# Design review: an antibody Fv against a Bacillota HTH merR-type domain-containing protein

Target, an HTH merR-type domain-containing protein from Bacillota: MESSSKDPVFSISVAARLVGTSIRVLRYYEEMGLITPYRTDGNTRLYSDHNIKKLKLVFLLQKEKEVNLSGIKIILGIIADQKMTDGKVKELLLKF

Starting Fv, with heavy (HC) and light (LC) chains each numbered sequentially: VH: QVQLQHSGGGLEQPGGSLRISCAASGFSVNFHEMSWVRQAPGKGLQWVSTIRPFTDKTHYADSVRGRFTVSRDTSKNMVYLQMNSLRVEDTALYYCVKGPLTSAFWGQGTLVTVSS VL: DIQMTQSPATLSVSPGETVTLSCRASQSVEIELAWYRHKAGQAPMILVSGASNLQSGAPARFSGSGYGTEFTLTITSLQSEDFAVYYCLQSYKYPDTFGQGTKVEVK

A model of the two together, with the target as the first chain:
């Protein structure tokens, strides 16, 4: 694979299936400012592997841990600032 | 365990008002999309309204916009549908629904009858 | 608004048969399509989400397929509890809309 994890390659329908949720929920996360997918010239959303990993975390925090919007934004900020790996994030969330 | 308990249904006159309620347990109504769906006698299912998680943003079917208001009380874990300016056509079994309708959990419904 | 049209309106079949129900959208809903079984006196039961994802608790004899505007639900080896009304539902774009239903009844 020559593409990077940040290359926007997945349609919204594929992204929804990979995250395990509906297209409506992904649009909802975009509207809340939790994800910013690439937009083609025809205004079609495309998602990268990086976007999918982030969306899976957002989905877990909202649906399973019932973290509110401000809390989700704080957690995402900390993860990005600390450059935490996906494995480390999952490990810590399972503890709590 | 997820449960949705309905209350508040009954008989009203055209032009009247009624509030129906849905008590949720096993999850917080603040973290999930909550919807009302109805079925009129002899008819199919019709989406009525949705309240989005975390915000007061709401959506309505054209047939009820301006007359019905969906809301929630997070302290009581309740969802409400305030129905004003009722019409005979609003007669239906009203379901409270957790989550997007493409992955939803449904209550058993409450009957609203509007007749003169 | 996106209109959902189901066919046939009524289907008379015997237990054990395999049936296919159709649902057509007036414009693309991509995969944002669900199938429900609705038995009188009970809440609707979701069978399939995302056009093809069998839901937890739905019997394995149900399968869905489709993308865009054309969708099908297949029931293999139809059981007594499957004599009910079936609805497709799109939630791609507000207002959410159901098809008018397909009644599956015993022959």
């Amino acid at each position: 694979m020559e593409s990077s994890s940040k290359d926007p390659v997945f349609s919204i329908s594929v992204a929804a299936r990979l995250v395990g949720t509906s297209i409506r929920v992904l649009r909802y996360y975009e509207e809340m400012g939790l994800i910013t997918p690439y937009r083609t010239d025809g205004n079609t959303r495309l998602y990268s592997d990086h976007n999918i990993k982030k969306l899976k975390l957002v989905f877990l925090l909202q649906k399973e841990k019932e973290v509110n919007l401000s809390g989700i934004k704080i957690i995402l900020g900390i993860i990005a600032d600390q450059k935490m790996t996906d494995g480390k994030v999952k490990e810590l969330l399972l503890k709590f | 365990q997820v449960q949705l308990q309905h209350s508040g249904g009954g008989l009203e006159q055209p032009g009247g008002s009624l509030r129906i309620s849905c008590a949720a347990s096993g999850f917080s109504v603040n973290f999930h999309e909550m919807s009302w769906v109805r079925q009129a006698p002899g008819k199919g299912l019709q989406w009525v309204s949705t309240i989005r998680p975390f915000t007061d943003k709401t959506h309505y079917a054209d047939s009820v916009r301006g007359r019905f208001t969906v809301s929630r009380d997070t302290s009581k874990n309740m969802v409400y549908l305030q129905m004003n300016s009722l019409r005979v056509e609003d007669t239906a079994l009203y379901y409270c629904v957790k989550g997007p309708l493409t992955s939803a959990f449904w209550g058993q419904g409450t009957l609203v009858t509007v007749s003169s | 608004d996106i209109q959902m049209t189901q066919s046939p309106a009524t289907l008379s079949v015997s237990p054990g048969e395999t049936v296919t129900l159709s649902c057509r959208a007036s414009q693309s809903v991509e995969i944002e399509l669900a199938w429900y079984r609705h038995k009188a006196g009970q809440a609707p039961m979701i069978l399939v989400s995302g056009a093809s994802n069998l839901q937890s608790g739905a019997p394995a004899r149900f399968s869905g397929s489709g993308y865009g505007t054309e969708f099908t639900l297949t029931i293999t080896s139809l059981q007594s509890e499957d004599f009910a009304v079936y609805y497709c539902l799109q939630s791609y774009k507000y207002p959410d809309t159901f098809g008018q239903g397909t009644k599956v009844e015993v022959k």

All structures and outcomes here are computed predictions, not assay measurements.

Variant 1. Against the target, HC T55S makes for an essentially unchanged binder in the prediction. Neither side chain holds a steady target contact from this CDR-H2 position, so the lost methyl group probably matters little. The starting design remains the parent sequence, the best design so far.

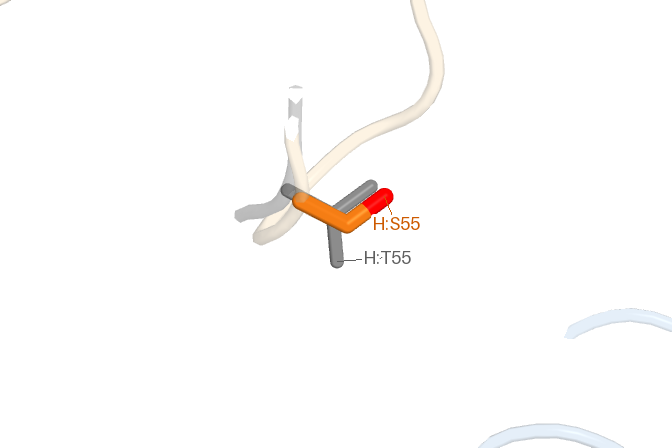
HC T55S, with the old side chain gray and the new one orange; target residues, blue in close-ups, are too distant to appear. Each close-up shows one of several predicted models, with close polar atoms joined by dashes; the text follows the consensus of the predictions, so the two can differ.

Variant 2. With LC Y94F, the Fv is predicted to bind more strongly. Both rings lie against target R24, so removing the hydroxyl may spare a polar group an unfavorable setting. Elsewhere, LC E30 gains contact with target I23, while hydrogen bonds from LC E32 to target R24 and LC S52 to target R17 disappear. This becomes the parent sequence.

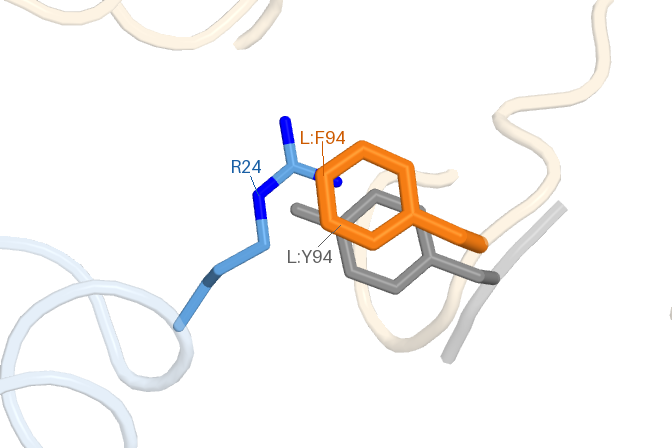
LC Y94F with target R24.

Variant 3. Once HC F31S is introduced, the modelled interaction stays about as strong. Serine keeps the backbone hydrogen bond to target Q62 but gives up the ring's packing against target Q62, E66, V67 and N68, suggesting that this packing brings little net benefit. The substitution is not kept.

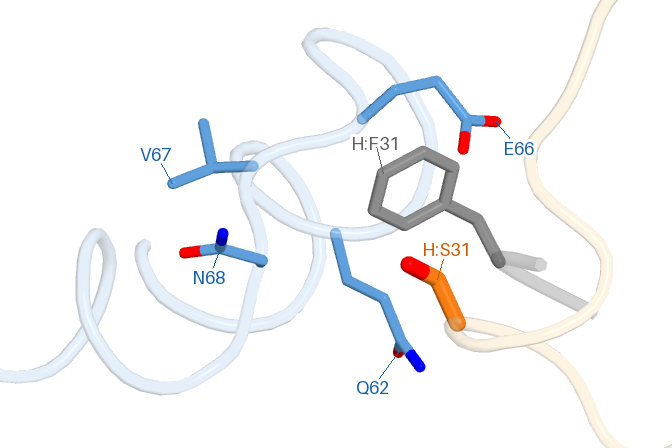
HC F31S with target Q62, E66, V67 and N68.

Variant 4. HC F31N makes for a far better predicted binder. Asparagine retains the backbone bond to target Q62 and adds a hydrogen bond to target E66. HC H32 now also bonds to that glutamate, and HC P100 meets target R24. An amide plausibly suits this polar patch better than a phenyl ring and reaches further than serine. This becomes the parent sequence.

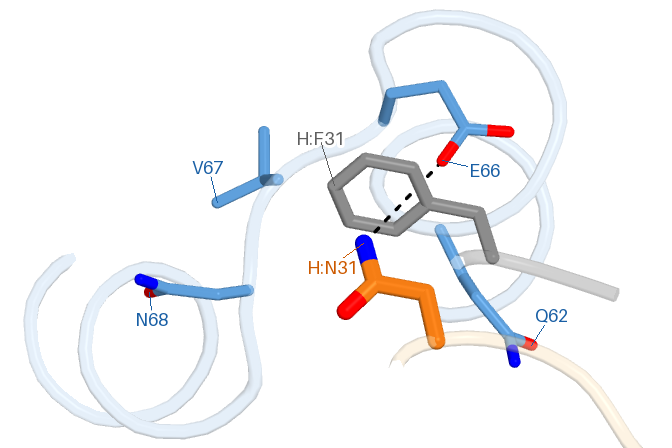
HC F31N with target Q62, E66, V67 and N68.

Variant 5. With HC P100T, the Fv is expected to bind about as strongly. The CDR-H3 proline rests against target R24 and V25, whereas threonine touches only the arginine, apparently at little cost. The parent sequence stands.

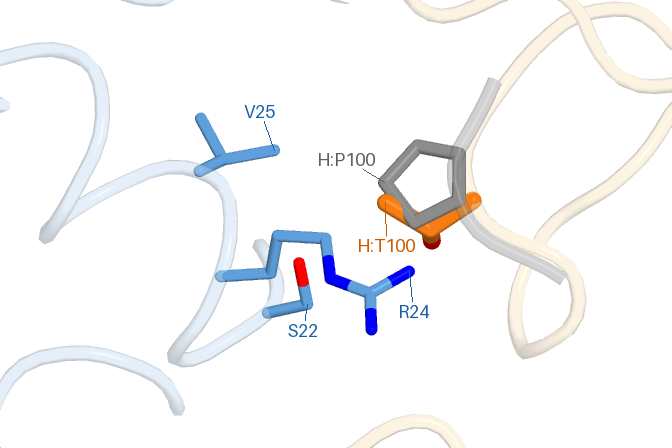
HC P100T with target S22, R24 and V25.

Variant 6. Once HC P53F and LC E32D are introduced, the predicted interaction strengthens. Proline touches only target Y28; phenylalanine spreads across target V25, Y28, Y29, M32 and Q62 and adds a backbone hydrogen bond to Y28. The shorter LC D32 preserves the packing against target S22 and I23 and the bonds to the target backbone at I23 and R24. HC N31 trades its hydrogen bond to target E66 for one to the backbone of target Q62. Covering the largely hydrophobic helical surface is a plausible source of the gain, but neither substitution is tested alone. Both enter the parent sequence.

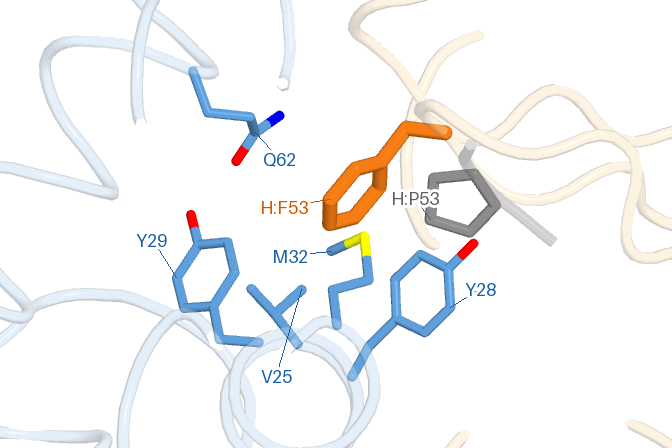
HC P53F with target V25, Y28, Y29, M32 and Q62.

Variant 7. LC G50V makes for a far worse binder in the prediction. The CDR-L2 glycine hydrogen-bonds through its backbone to target R17. Valine may crowd this spot or distort the loop, though the variant cannot be placed reliably enough to tell. Glycine stays.

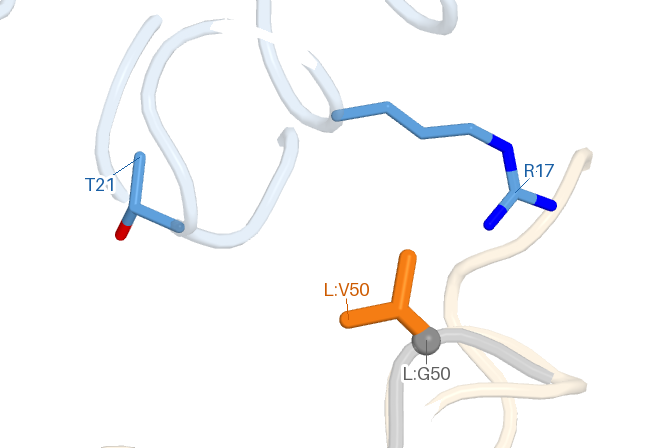
LC G50V laid onto the parent's pose, with target R17 and T21.

Variant 8. With LC D96Q, the Fv is predicted to bind far less strongly. The CDR-L3 aspartate forms a salt bridge with target R24, which neutral glutamine cannot reproduce. Charge loss is the likely cause, although no dependable complex emerges. The substitution is dropped.

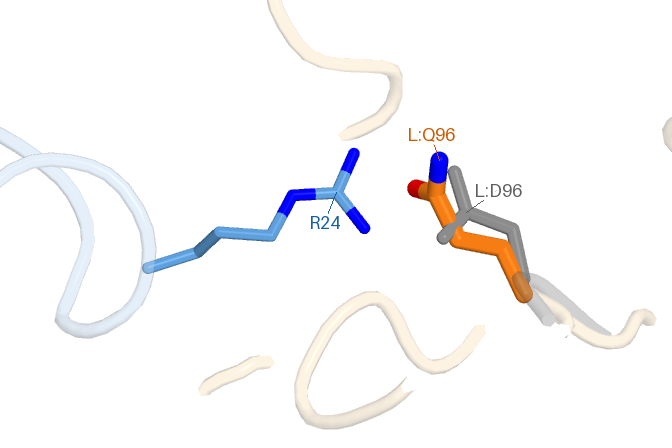
LC D96Q laid onto the parent's pose, with target R24.

Variant 9. Once HC N31F and HC F54G are introduced, the computed interaction weakens greatly. HC F31 loses asparagine's hydrogen bonds to the target backbone at Q62 and V67. HC G54 only grazes target L69, where the ring had covered target M32, Q62, N68, L69 and I72. HC S28 and H32 also lose their bonds to target E66. Either substitution could be responsible, and neither is kept.

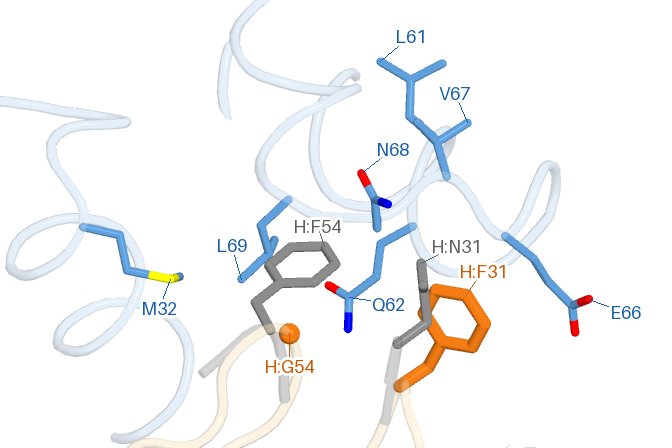
HC N31F and F54G with target M32, L61, Q62, E66, V67, N68 and L69.

Variant 10. HC R52Q leaves predicted binding about the same. Glutamine still lies against target Y28 and removes a positive charge close to target R24. Relieving that repulsion brings no clear gain, and the contacts do not show why. The parent sequence stands.

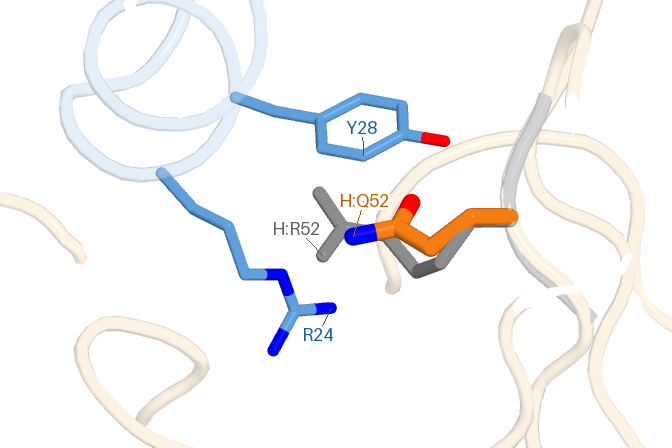
HC R52Q with target R24 and Y28.

Variant 11. With LC F94E, the Fv is expected to bind much less strongly. Glutamate hydrogen-bonds to target Y28 but abandons the packing against target R24, and LC G50 loses its bond to target R17. With HC E33 and LC D96 already pairing with target R24, a ring probably serves better here than another acid. Phenylalanine stays.

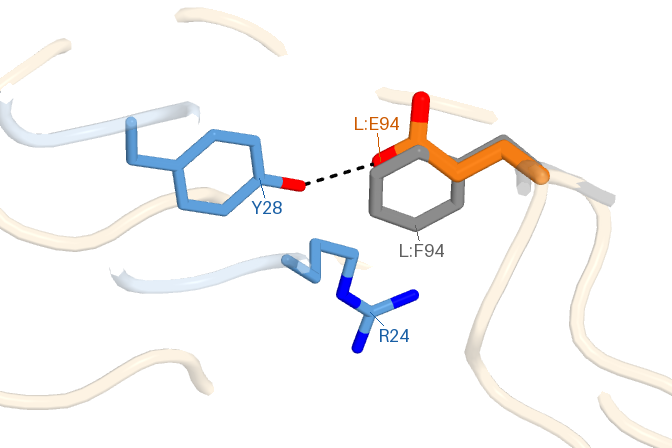
LC F94E with target R24 and Y28.

Variant 12. Once HC N30G is introduced, the modelled interaction persists largely unaltered. Asparagine merely brushes target N68 and glycine has no lasting contact, so there seems little to lose. The substitution is not carried forward.

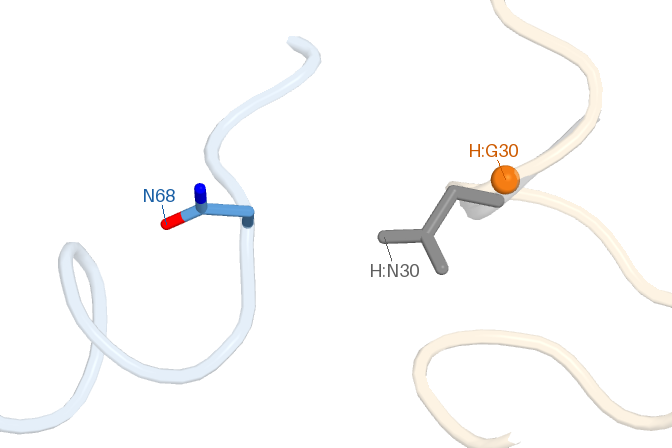
HC N30G with target N68.

Variant 13. LC Y92W makes for a worse predicted binder. Tryptophan keeps the contact with target I23 and the backbone bond to target R27, and adds packing against that arginine. However, LC E30 loses target I23, while LC D32 loses its contact with target S22 and its bond to the backbone of target I23. The larger ring may displace these neighbors. Tyrosine stays.

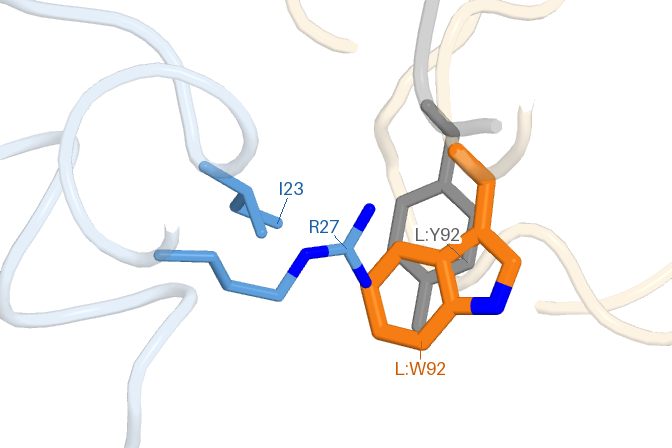
LC Y92W with target I23 and R27.

Variant 14. With HC H32D, the Fv is predicted to bind about as strongly. Aspartate gains a salt bridge with target K63, but the bonds from HC H32 and S28 to target E66 disappear, and HC K98 comes near the like-charged target K63. These effects may cancel. The parent sequence stands.

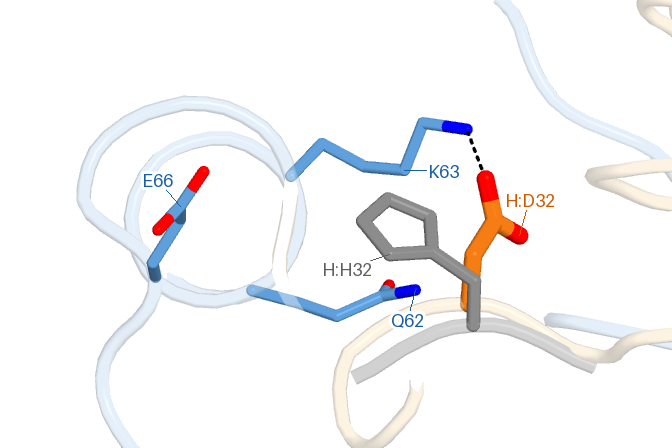
HC H32D with target Q62, K63 and E66.

Variant 15. Once HC F54M and LC G50Y are introduced, the predicted interaction weakens sharply. They replace the ring against target M32, L69 and I72 and the glycine bonded to target R17, and no reliable pose results. Variant 7 suggests that replacing the glycine could suffice, but methionine's share is unknown. Neither is kept.

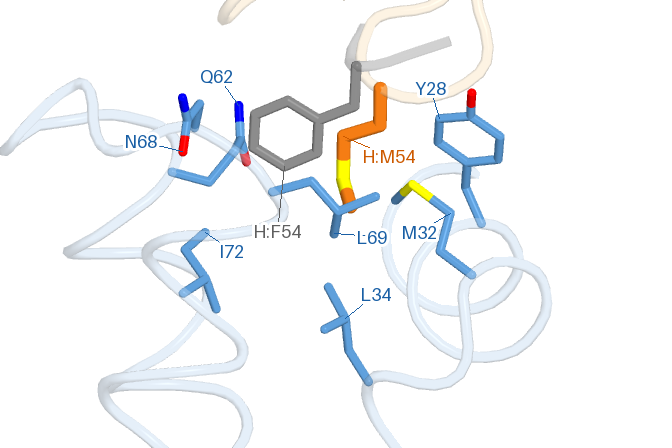
HC F54M laid onto the parent's pose, with target Y28, M32, L34, Q62, N68, L69 and I72.

Variant 16. Together, HC F53M and HC F54Y make for a roughly unchanged binder in the prediction. Methionine keeps target Y28, Y29 and Q62 but loses V25 and M32. Tyrosine preserves the ring's packing and hydrogen-bonds to the backbone of target V67, while HC N31 shifts its bonding toward target E66. Both substitutions may be tolerated, or one may offset the other. The parent sequence stands.

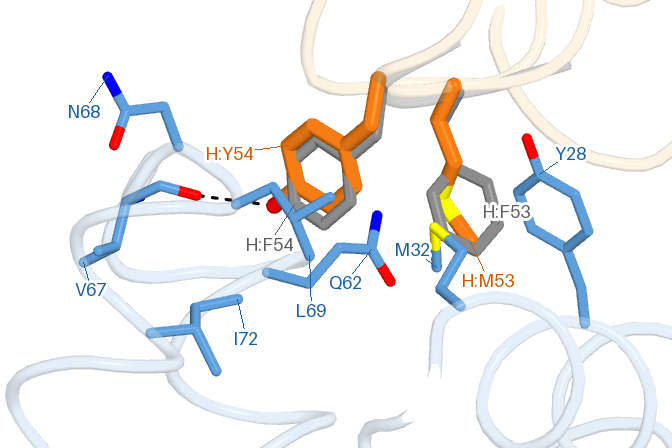
HC F53M and F54Y with target Y28, M32, Q62, V67, N68, L69 and I72.

Variant 17. With LC D32Y, the Fv is expected to bind far less strongly. Aspartate bonds to the target backbone at I23 and R24, at the start of a helix, where exposed amide groups suit a carboxylate. Bulky, neutral tyrosine probably cannot fill that role, though its placement is uncertain. Aspartate stays.

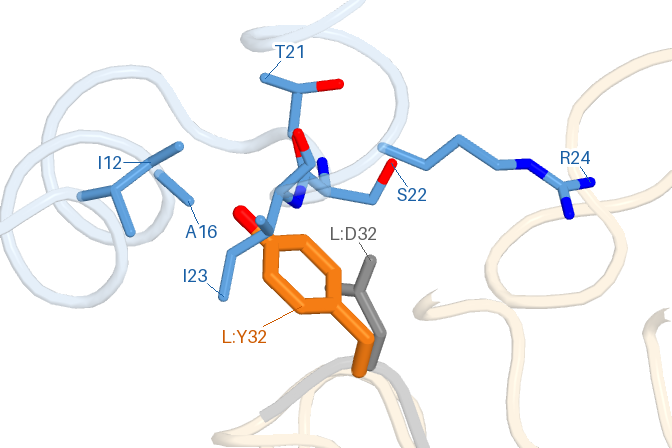
LC D32Y laid onto the parent's pose, with target I12, A16, T21, S22, I23 and R24.

Variant 18. Once HC F54V is introduced, the computed interaction weakens. Valine still touches target M32 and L69 but no longer reaches Q62, N68 or I72. A small hydrophobic side chain apparently covers too little of this surface. The substitution is dropped.

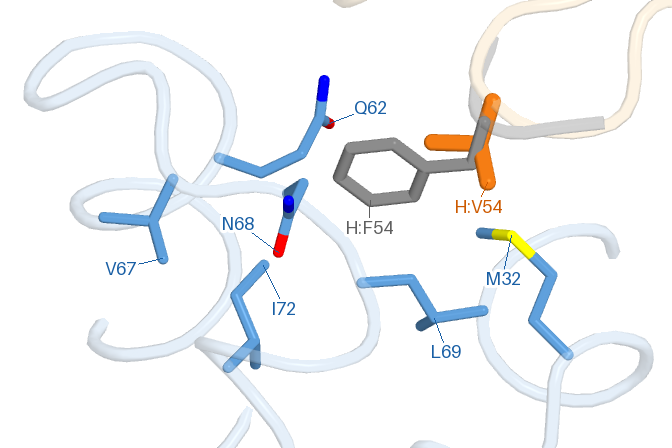
HC F54V with target M32, Q62, V67, N68, L69 and I72.

The best design overall is variant 6, carrying HC F31N, HC P53F, LC E32D and LC Y94F. It is predicted to bind far better than the starting Fv, with a confidently modelled interface.

Final sequence: VH: QVQLQHSGGGLEQPGGSLRISCAASGFSVNNHEMSWVRQAPGKGLQWVSTIRFFTDKTHYADSVRGRFTVSRDTSKNMVYLQMNSLRVEDTALYYCVKGPLTSAFWGQGTLVTVSS VL: DIQMTQSPATLSVSPGETVTLSCRASQSVEIDLAWYRHKAGQAPMILVSGASNLQSGAPARFSGSGYGTEFTLTITSLQSEDFAVYYCLQSYKFPDTFGQGTKVEVK

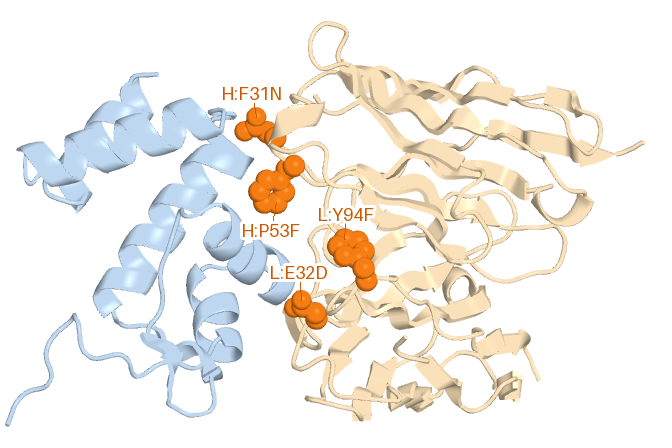
The final complex, with the target pale blue, the binder pale orange and side chains that differ from the start as orange spheres.

On the heavy chain, the predictions favor large hydrophobic side chains at HC 53 and 54, covering target Y28, Y29, M32, L69 and I72. Phenylalanine at both serves, as does methionine at HC 53 paired with tyrosine at HC 54. Beside them, asparagine is preferred at HC 31, hydrogen-bonding to target Q62 and the nearby loop. The substitutions tried at HC 30, 32, 52, 55 and 100 make little difference.

On the light chain, the predictions favor surrounding target R24 with an acid at LC 96, phenylalanine at LC 94 and a carboxylate at LC 32 for the helix backbone, while keeping glycine at LC 50 beside target R17. They argue against added bulk at LC 32, 50 or 92, neutralizing LC 96, an acid at LC 94, and a small side chain at HC 54.